How does a small protein hold on to a surface that is partly greasy, partly polar and dotted with positive charge? That is the problem here. The target is a helix-turn-helix domain-containing protein, from a family best known for binding DNA. The site combines helix faces with the loops beside them. Arginines and a lysine call for negative or hydrogen-bonding partners, while leucines and an isoleucine call for something oily. Threonines sit between, and a glycine offers little beyond its backbone.

The binder is a nanobody, which reaches the target through three loops, CDR1, CDR2 and CDR3. Everything below is computed: a structure prediction model supplies both the shapes and the score behind each verdict, and no laboratory assay has tested any of it.

The target chain reads: MSEELAIARRAVQLYAETHPRPVHVTQTQAAEMLGITARTVHTLVRTGKLKLNGLGRIPIAQIDELIAARNA

The starting nanobody reads: EVQLLESGGGLVQAGDSLRLSCAASGRIRGIIFMGWFRQAPGKEREFVAAILWEFDVPYYADSVKGRFTISRDNAKNTVYLQMNSLKPEDTAIYYCAALRYGSGGEPEEEEKYAYWGQGTQVTVSS

Backbone model:
Amino acid sequence: MSEELAIARRAVQLYAETHPRPVHVTQTQAAEMLGITARTVHTLVRTGKLKLNGLGRIPIAQIDELIAARNA
Amino acid sequence: EVQLLESGGGLVQAGDSLRLSCAASGRIRGIIFMGWFRQAPGKEREFVAAILWEFDVPYYADSVKGRFTISRDNAKNTVYLQMNSLKPEDTAIYYCAALRYGSGGEPEEEEKYAYWGQGTQVTVSS
């Protein structure tokens, strides 16, 4: 592995260690992650298919479940 | 790959009802919307109805609200379009279409639908 590649790999690893995956996301972030529109996310929230937490954010586990389901 | 097969078209009289079916097969778990579009002779294809596939939330064009109902059967991977109080203006080829997660499309946006059926003719005589 070249020195430049090793440095780049270590930088990516260090960033991941200091920027953990968010536990909750905004509706806009959910739309980006799912590849759907914010209007569709708002509909899913309004109809109870996605649940908001006390901060008005979507627990990321729900996004993970939808992503897993579309791969099954 | 997703494959869509429409059925249920035919010739009816104004005021009659007709139910269209669209059977989906293949990698259907990647679908966010199933929709119906129609194209009358000499006109552009237009949105009719769509359903959030896994969540059973319907959307309708204004011209069909209150007359048409879109629904799905979980067990058969099939979407239905119940068309009541049919008018001669409803005469068209009706297409089933599917929109994937990742497309970033709204249910009314024809150009965002990746998979299309061959169409079924609905003719409403006066």
């Amino acid at each position: 592995m070249s020195e430049e590649l090793a440095i780049a790999r270590r930088a990516v690893q260090l960033y991941a260690e200091t920027h953990p995956r968010p536990v909750h996301v905004t509706q806009t972030q959910a739309a980006e992650m799912l590849g759907i529109t914010a209007r569709t996310v708002h509909t899913l929230v309004r109809t109870g298919k996605l649940k908001l937490n006390g901060l008005g954010r979507i627990p990321i586990a729900q996004i993970d479940e939808l992503i897993a389901a579309r791969n099954a | 790959e997703v494959q869509l097969l429409e059925s249920g078209g035919g010739l009816v009289q104004a005021g009659d009802s007709l139910r269209l079916s669209c059977a989906a097969s293949g990698r259907i778990r990647g679908i966010i919307f199933m929709g119906w579009f129609r194209q009358a002779p000499g006109k552009e294809r237009e949105f009719v109805a769509a359903i959030l596939w896994e969540f059973d939330v319907p959307y309708y064009a204004d011209s069909v609200k209150g007359r048409f109902t879109i629904s799905r059967d979980n067990a058969k991977n099939t979407v239905y379009l119940q068309m009541n109080s049919l008018k001669p203006e409803d005469t068209a080829i009706y297409y089933c279409a599917a929109l994937r997660y990742g497309s970033g499309g709204e249910p009314e946006e024809e150009e965002k639908y990746a998979y299309w059926g061959q169409g079924t003719q609905v003719t409403v005589s006066s």

Residues are numbered sequentially along each chain, not by an antibody scheme. The starting design is the first current lead, and each new design is compared with whichever lead stands at that moment.

## Y101L + P107D

How would Y101L + P107D, two swaps in CDR3, change the binder's engagement with the target? They weaken predicted engagement severely, and the starting design stays the lead. In that lead, the binder's Y101 lies against the target's I36 and R70, while P107 only grazes the target's R39. After the swaps, the model places neither new side chain with any certainty. Leucine is oily but has no aromatic ring, which may matter beside R70. Because the two swaps arrive together, the loss can't be pinned on either.

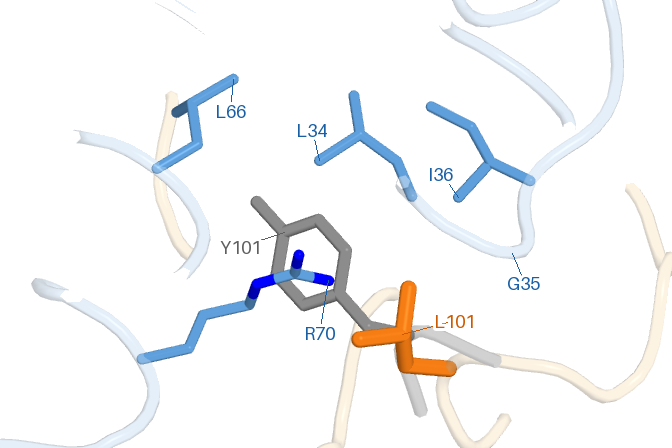
Y101L, with the old side chain in gray, the new one in orange and the target's L34, G35, I36, L66 and R70 in blue. Throughout, dashed lines are the polar contacts of just the one model drawn; the text follows the consensus of the predictions, so the two can differ.

## F55Y

Could you give a best estimate of whether F55Y, in CDR2, strengthens, weakens or preserves binding to the target? Preserves it, by this prediction, so the lead is unchanged. The binder's F55 packs against the target's L44, K49 and L66. Y55 keeps the first two and lets go of L66, while the binder's I32 and V57 pick up the target's T40 and T43. Tyrosine keeps the aromatic ring, which probably explains why so little changes.

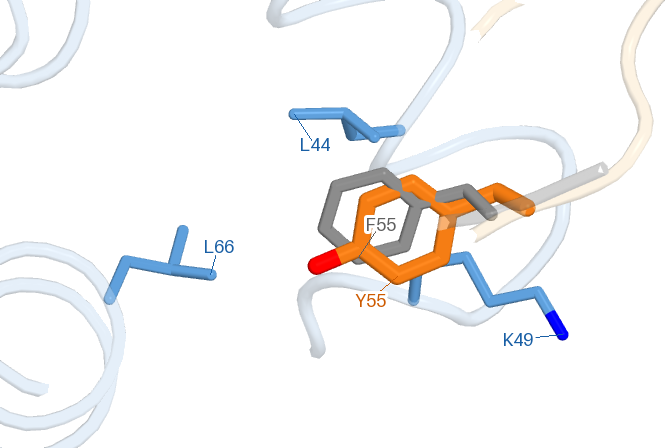
F55Y beside the target's L44, K49 and L66.

## S103T

Does S103T, in CDR3, sacrifice binding strength? No, predicted strength is preserved, and the lead stays as it is. The binder's S103 meets the target's G35 backbone to backbone, and T103 makes the same hydrogen bond. Since that contact doesn't use the side chain, one extra methyl group plausibly makes little difference.

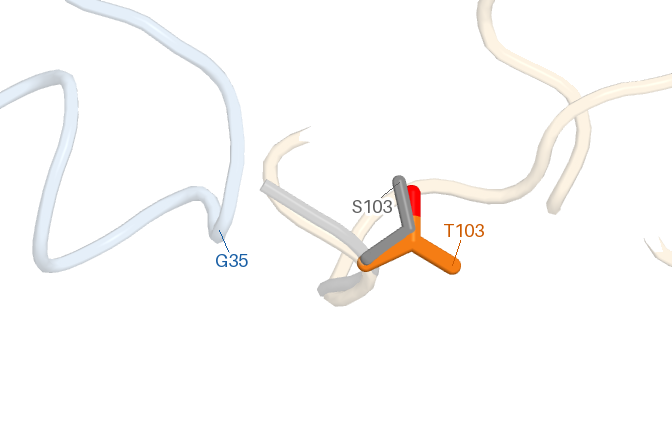
S103T beside the target's G35.

## L52I

Does the L52I variant, changed in CDR2, weaken or strengthen the association of the binder with the target? Neither, according to the model, and the lead is retained. The binder's L52 rests on the target's L44, an oily helix residue, and I52 rests there too. Leucine and isoleucine are equally greasy and the same size, so a near tie is what simple chemistry would suggest.

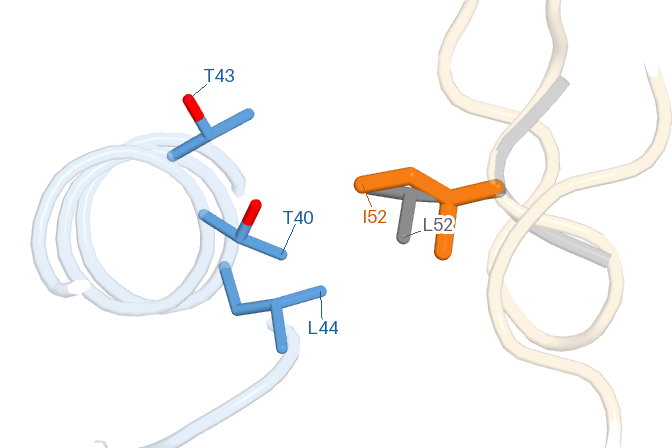
L52I beside the target's T40, T43 and L44.

## R29W

Does R29W, in CDR1, improve, impair or maintain binding? It likely impairs it: the prediction is plainly worse, and the swap is not kept. The binder's R29 packs against the target's R70 and A72, near the end of the target chain. The model can't settle on a position for W29. Tryptophan's bulk may be hard to accommodate here.

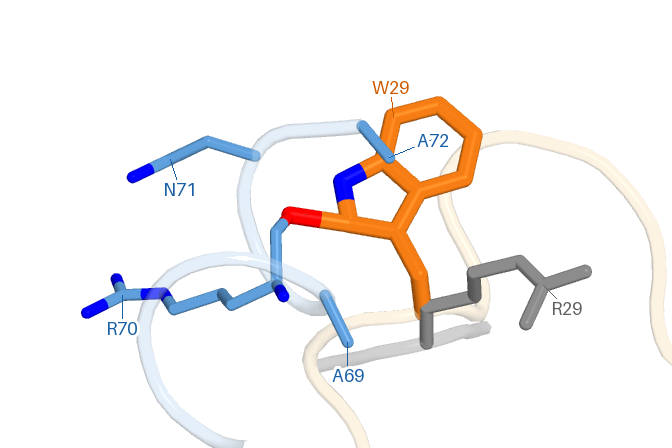
R29W beside the target's A69, R70, N71 and A72.

## G104F

How would G104F, in CDR3, change the binder's engagement with the target? It strengthens predicted engagement, and F104 is carried forward in a new lead. The binder's G104 has only a backbone-to-backbone hydrogen bond with the target's G35. F104 gives that up and instead packs against G35 and I36. The binder's F33 also loses its contact with the target's T40, yet the balance is favorable. A likely reason is that an oily ring now covers the oily I36, where glycine has no side chain to offer.

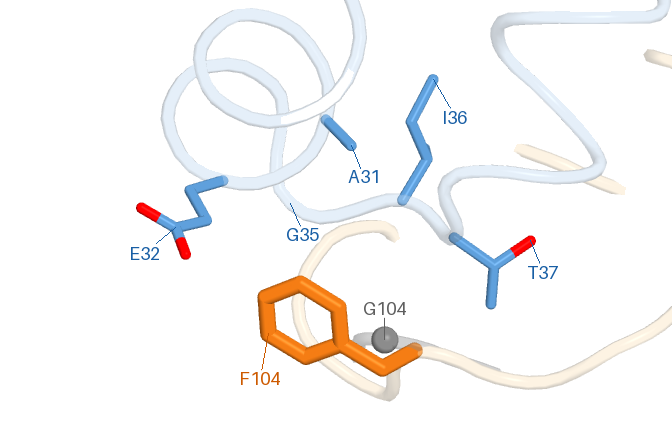
G104F beside the target's A31, E32, G35, I36 and T37.

## R29N + G30Y

Could you estimate whether R29N + G30Y, neighboring swaps in CDR1, strengthen, weaken or preserve binding? They preserve it, by this prediction, and the lead with F104 stands. There, the binder's R29 packs on the target's R70 and A72, and its side chain hydrogen-bonds to the backbone of A69 and A72. N29 keeps the packing on R70 and the bond to A72's backbone. Y30 adds a hydrogen bond to the target's N71, where G30 barely met R70. Elsewhere, the binder's V57 loses K49. These gains and losses may roughly cancel, though the pair can't show what each swap does alone.

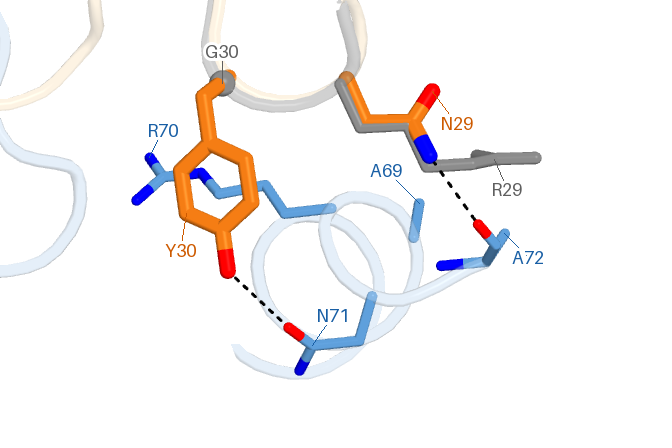
R29N + G30Y beside the target's A69, R70, N71 and A72.

## F104L

Does F104L, which revisits the CDR3 position just filled by phenylalanine, sacrifice binding strength? Yes, predicted strength drops plainly, and the lead keeps F104. The binder's F104 packs on the target's G35 and I36, whereas L104 holds only I36. Both side chains are oily, so greasiness alone doesn't seem to be enough. The broad, flat ring is probably what leucine fails to replace.

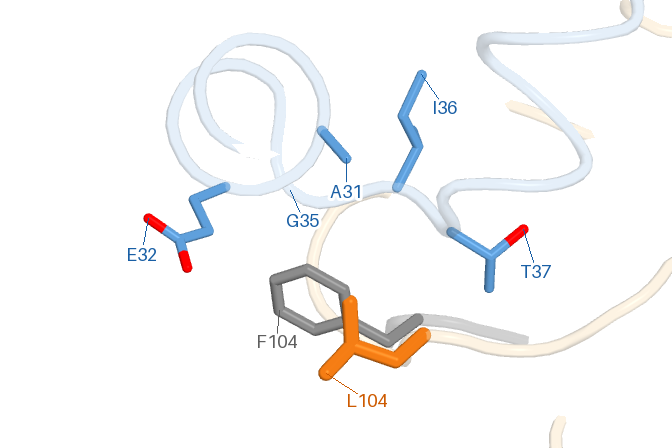
F104L beside the target's A31, E32, G35, I36 and T37.

## E106F

Does the E106F variant, changed in CDR3, weaken or strengthen the association of the binder with the target? It weakens it greatly in the model, so E106 remains in the lead. That glutamate does several jobs at once: it hydrogen-bonds to the target's T37, packs on T37 and R39, and forms a salt bridge with R39. F106 has no dependable placement. Phenylalanine carries no charge to pair with R39, which is the likeliest source of the loss.

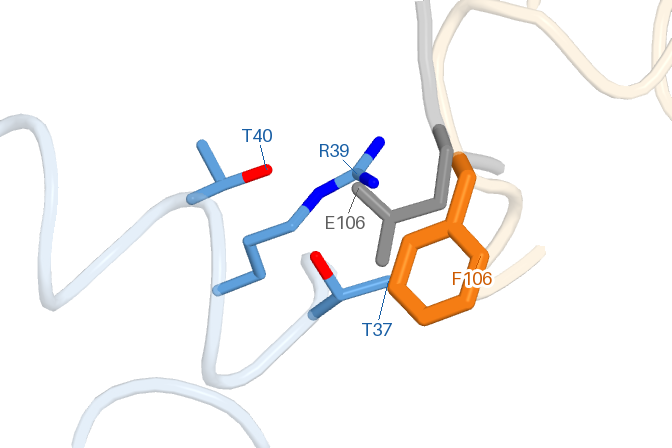
E106F beside the target's T37, R39 and T40.

## Y101R

Does Y101R, in CDR3, improve, impair or maintain binding? It likely impairs it, and by a wide margin, so the lead is unchanged. The binder's Y101 packs on the target's I36 and R70. R101 still touches the target, at L34, G35 and R70, but it leaves I36 and brings one positive charge close to another. The binder's E54 moves onto R70, and V57 loses T47. Repulsion between the two arginines, together with the lost aromatic ring, plausibly accounts for the fall.

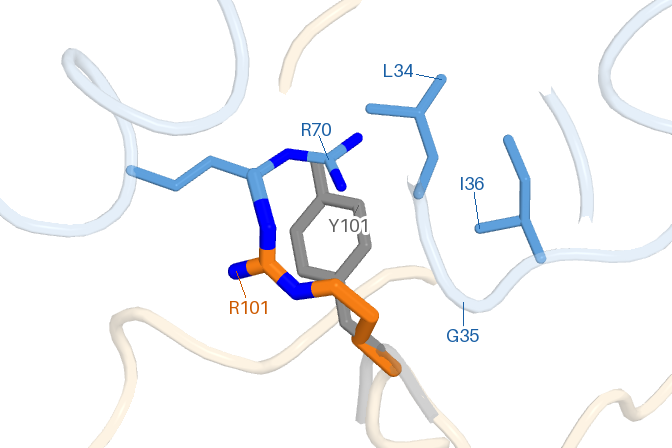
Y101R beside the target's L34, G35, I36 and R70.

## I32F + L52Y

How would I32F + L52Y, one swap in CDR1 and one in CDR2, change the binder's engagement with the target? They weaken predicted engagement severely, and neither is kept. In the lead, the binder's I32 packs on the target's I36, and L52 packs on T40 and L44. Neither F32 nor Y52 gets a trustworthy position. Two larger side chains may crowd this part of the interface, but the result doesn't say which one does the damage.

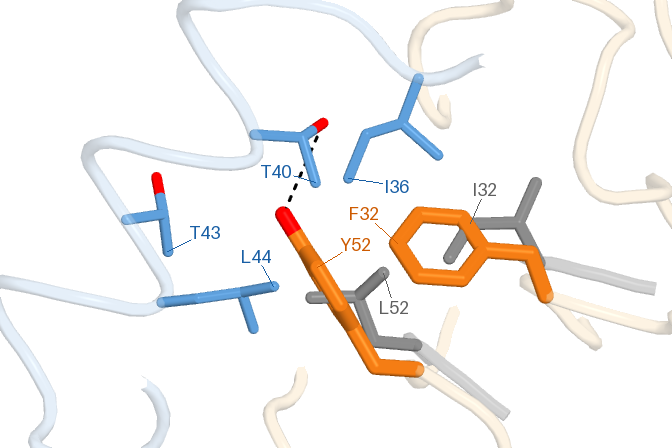
I32F + L52Y beside the target's I36, T40, T43 and L44.

## F55M + V57L

Could you estimate whether F55M + V57L, both in CDR2, strengthen, weaken or preserve binding? They weaken it, by this prediction, and the lead holds. The binder's F55 covers the target's L44, K49 and L66, while M55 reaches only T47 and K49. V57 packs on T47 and K49, while L57 merely skims T43, R46 and T47. The binder's L52 also loses T40, and Y59 loses its hydrogen bond to T43. New contacts from F33 to T40 and from F104's backbone to G35's don't make up the difference. Losing the ring's grip on the two target leucines is a reasonable suspect, but the swaps are not separated.

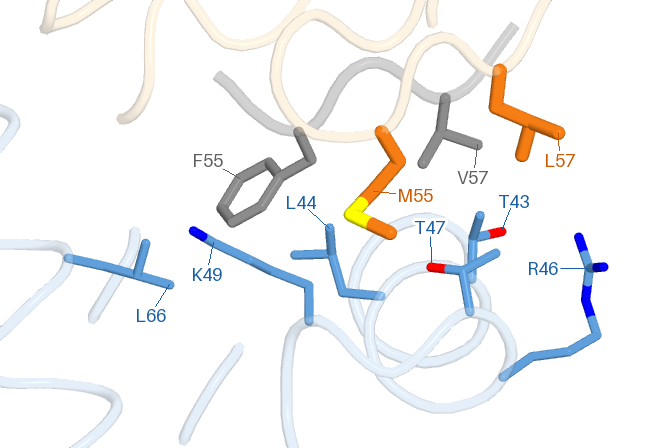
F55M + V57L beside the target's T43, L44, R46, T47, K49 and L66.

## I32A

Does I32A, in CDR1, sacrifice binding strength? No, predicted strength improves, and A32 joins F104 in the new lead. This is curious, because the binder's I32 packs on the target's I36 and A32 has no steady contact at all. V57 also loses T47, and Y59 loses its hydrogen bond to T43. On the other side, the binder's E54 forms a salt bridge with the target's R70, and F55's backbone hydrogen-bonds to K49. The new charge pairing may help, but the contacts don't fully explain the gain.

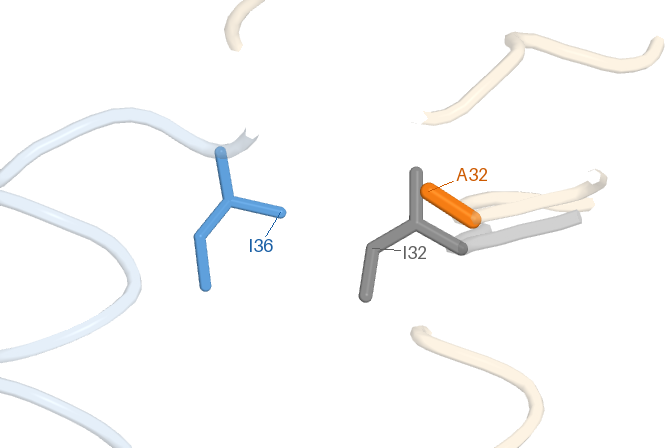
I32A beside the target's I36.

## R29S

Does the R29S variant, changed in CDR1, weaken or strengthen the association of the binder with the target? Neither, in the model's view, so R29 stays in the lead. Its side chain hydrogen-bonds to the backbone of the target's A69, while S29 only brushes R70. A contact vanishes and the prediction hardly moves, which suggests that this bond at the rim contributes little.

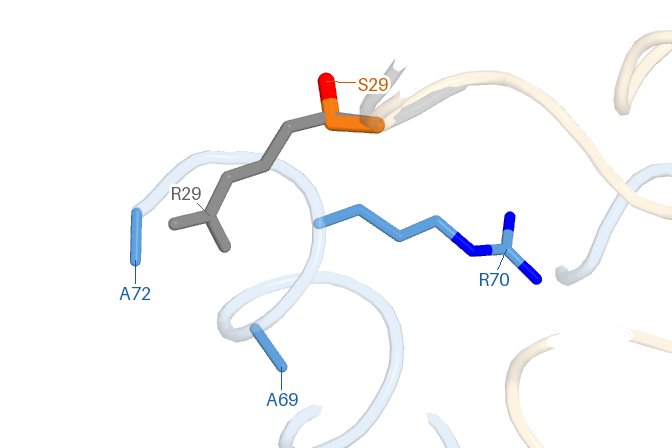
R29S beside the target's A69, R70 and A72.

## E54Q + V57I

Do E54Q + V57I, both in CDR2, improve, impair or maintain binding? They likely improve it, and both are carried into a new lead. The binder's E54 has a salt bridge with the target's R70. Q54 trades it for hydrogen bonds to R70 and to the backbone of L66. V57 packs on K49, whereas I57 packs on T43. The binder's Y101 gains a hydrogen bond to R70, while L52 loses L44 and F55's backbone loses K49. An uncharged amide can still bond to arginine, so giving up the charge need not be costly. How much each swap contributes remains unknown.

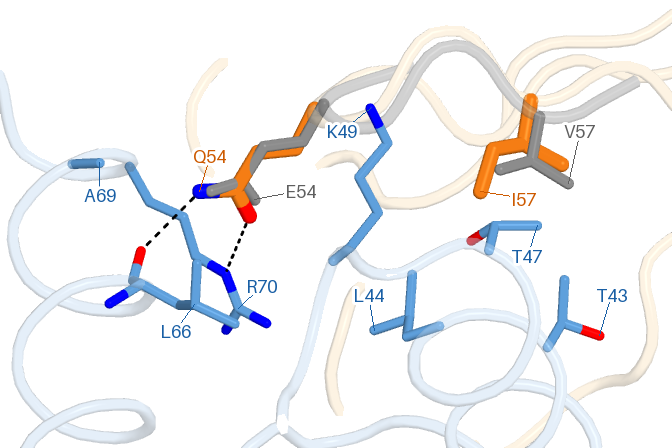
E54Q + V57I beside the target's T43, L44, T47, K49, L66, A69 and R70.

## Y101D

How would Y101D, in CDR3, change the binder's engagement with the target? It weakens predicted engagement severely, and the lead keeps Y101. The binder's Y101 packs on the target's I36 and R70 and hydrogen-bonds to R70. D101 does gain a salt bridge with R70, but it abandons I36. Aspartate is small, charged and not aromatic, so it probably can't serve the oily side of this spot, however well it suits the arginine.

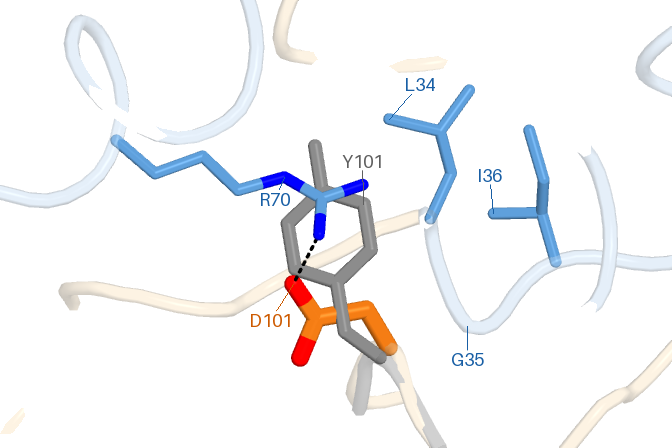
Y101D beside the target's L34, G35, I36 and R70.

## Y101F

Could you estimate whether Y101F, at the same CDR3 position, strengthens, weakens or preserves binding? Preserves it, by this prediction, and the lead is unchanged. F101 packs on the target's I36 and R70 just as Y101 does, and only the hydrogen bond to R70 disappears. The ring therefore appears to matter more here than the hydroxyl group.

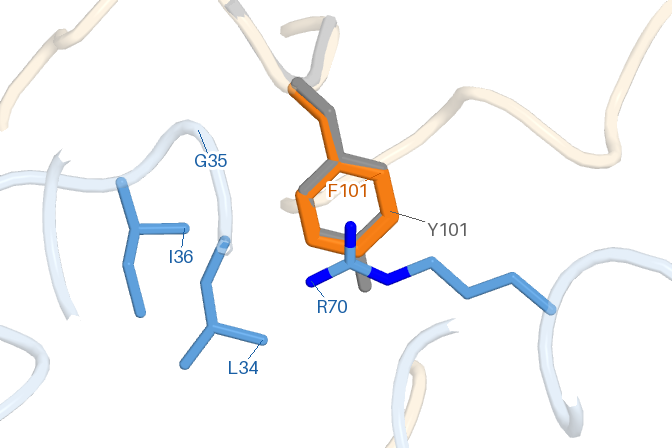
Y101F beside the target's L34, G35, I36 and R70.

## G105Y

Does G105Y, in CDR3, sacrifice binding strength? Yes, the model predicts a large sacrifice, and G105 stays in the lead. The binder's G105 hardly meets the target's T37, and Y105 does no better. Elsewhere, L52 loses T40 and Y101 loses its hydrogen bond to R70. Those losses look too small for so large a drop. A bulky side chain in place of none may disturb the loop, but the contacts don't show it.

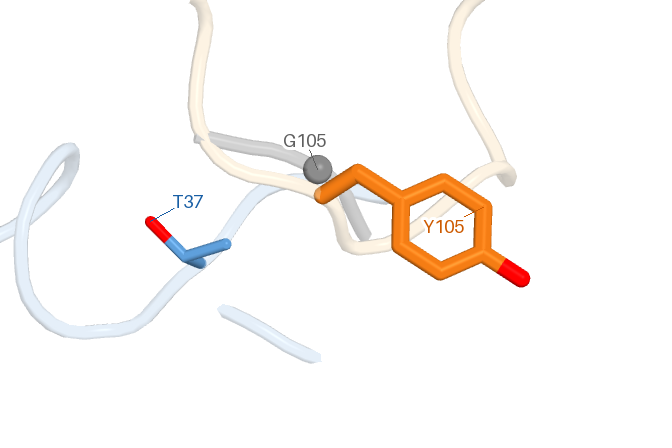
G105Y beside the target's T37.

## E106R

Does the E106R variant, changed in CDR3, weaken or strengthen the association of the binder with the target? It weakens it in the model, plainly, and the lead keeps E106. The glutamate's hydrogen bond to the target's T37 and its salt bridge with R39 are both gone. R106 still packs on R39, but now positive faces positive. That reversal of charge is the likely reason.

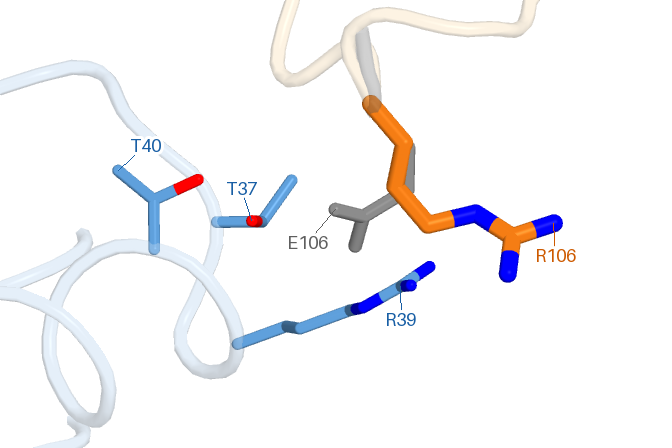
E106R beside the target's T37, R39 and T40.

## The design that stands

The best design overall carries I32A, E54Q, V57I and G104F, and it is predicted to be far better than the starting nanobody. The model is confident of its interface, though whether it binds in reality is unknown.

The final nanobody reads: EVQLLESGGGLVQAGDSLRLSCAASGRIRGIAFMGWFRQAPGKEREFVAAILWQFDIPYYADSVKGRFTISRDNAKNTVYLQMNSLKPEDTAIYYCAALRYGSFGEPEEEEKYAYWGQGTQVTVSS

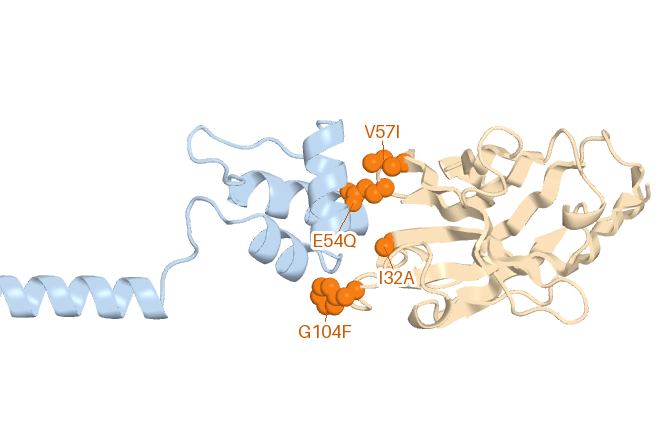
The whole final complex, with the target in pale blue, the binder in pale orange and the side chains that differ from the start as orange spheres.

## What this target wants from a binder

What, then, do the predictions favor? In CDR3, they favor an aromatic ring at 101, lying on the target's I36 and R70. Tyrosine and phenylalanine do about equally well, while arginine and aspartate fare badly, as does leucine in a paired swap. They favor phenylalanine at 104, over G35 and I36, ahead of both glycine and leucine. At 106 they favor glutamate, which answers R39's positive charge and bonds to T37; an oily or positive replacement costs a lot. Position 105 is best left as glycine, for reasons the contacts leave open. Position 103 works through its backbone, so serine and threonine serve alike.

In CDR2, an aromatic residue at 55 suits L44 and K49, and methionine looks poorer, though it was only seen alongside V57L. Leucine or isoleucine works at 52. Glutamine at 54 and isoleucine at 57 are favored as a pair, with their separate merits unresolved.

CDR1 asks for restraint. Alanine is favored over isoleucine at 32. Position 29 accepts arginine or serine, and asparagine when paired with G30Y, but not tryptophan. The broad lesson is to put rings on the oily patches, a negative charge opposite R39, and no bulk or positive charge where the site has no place for it.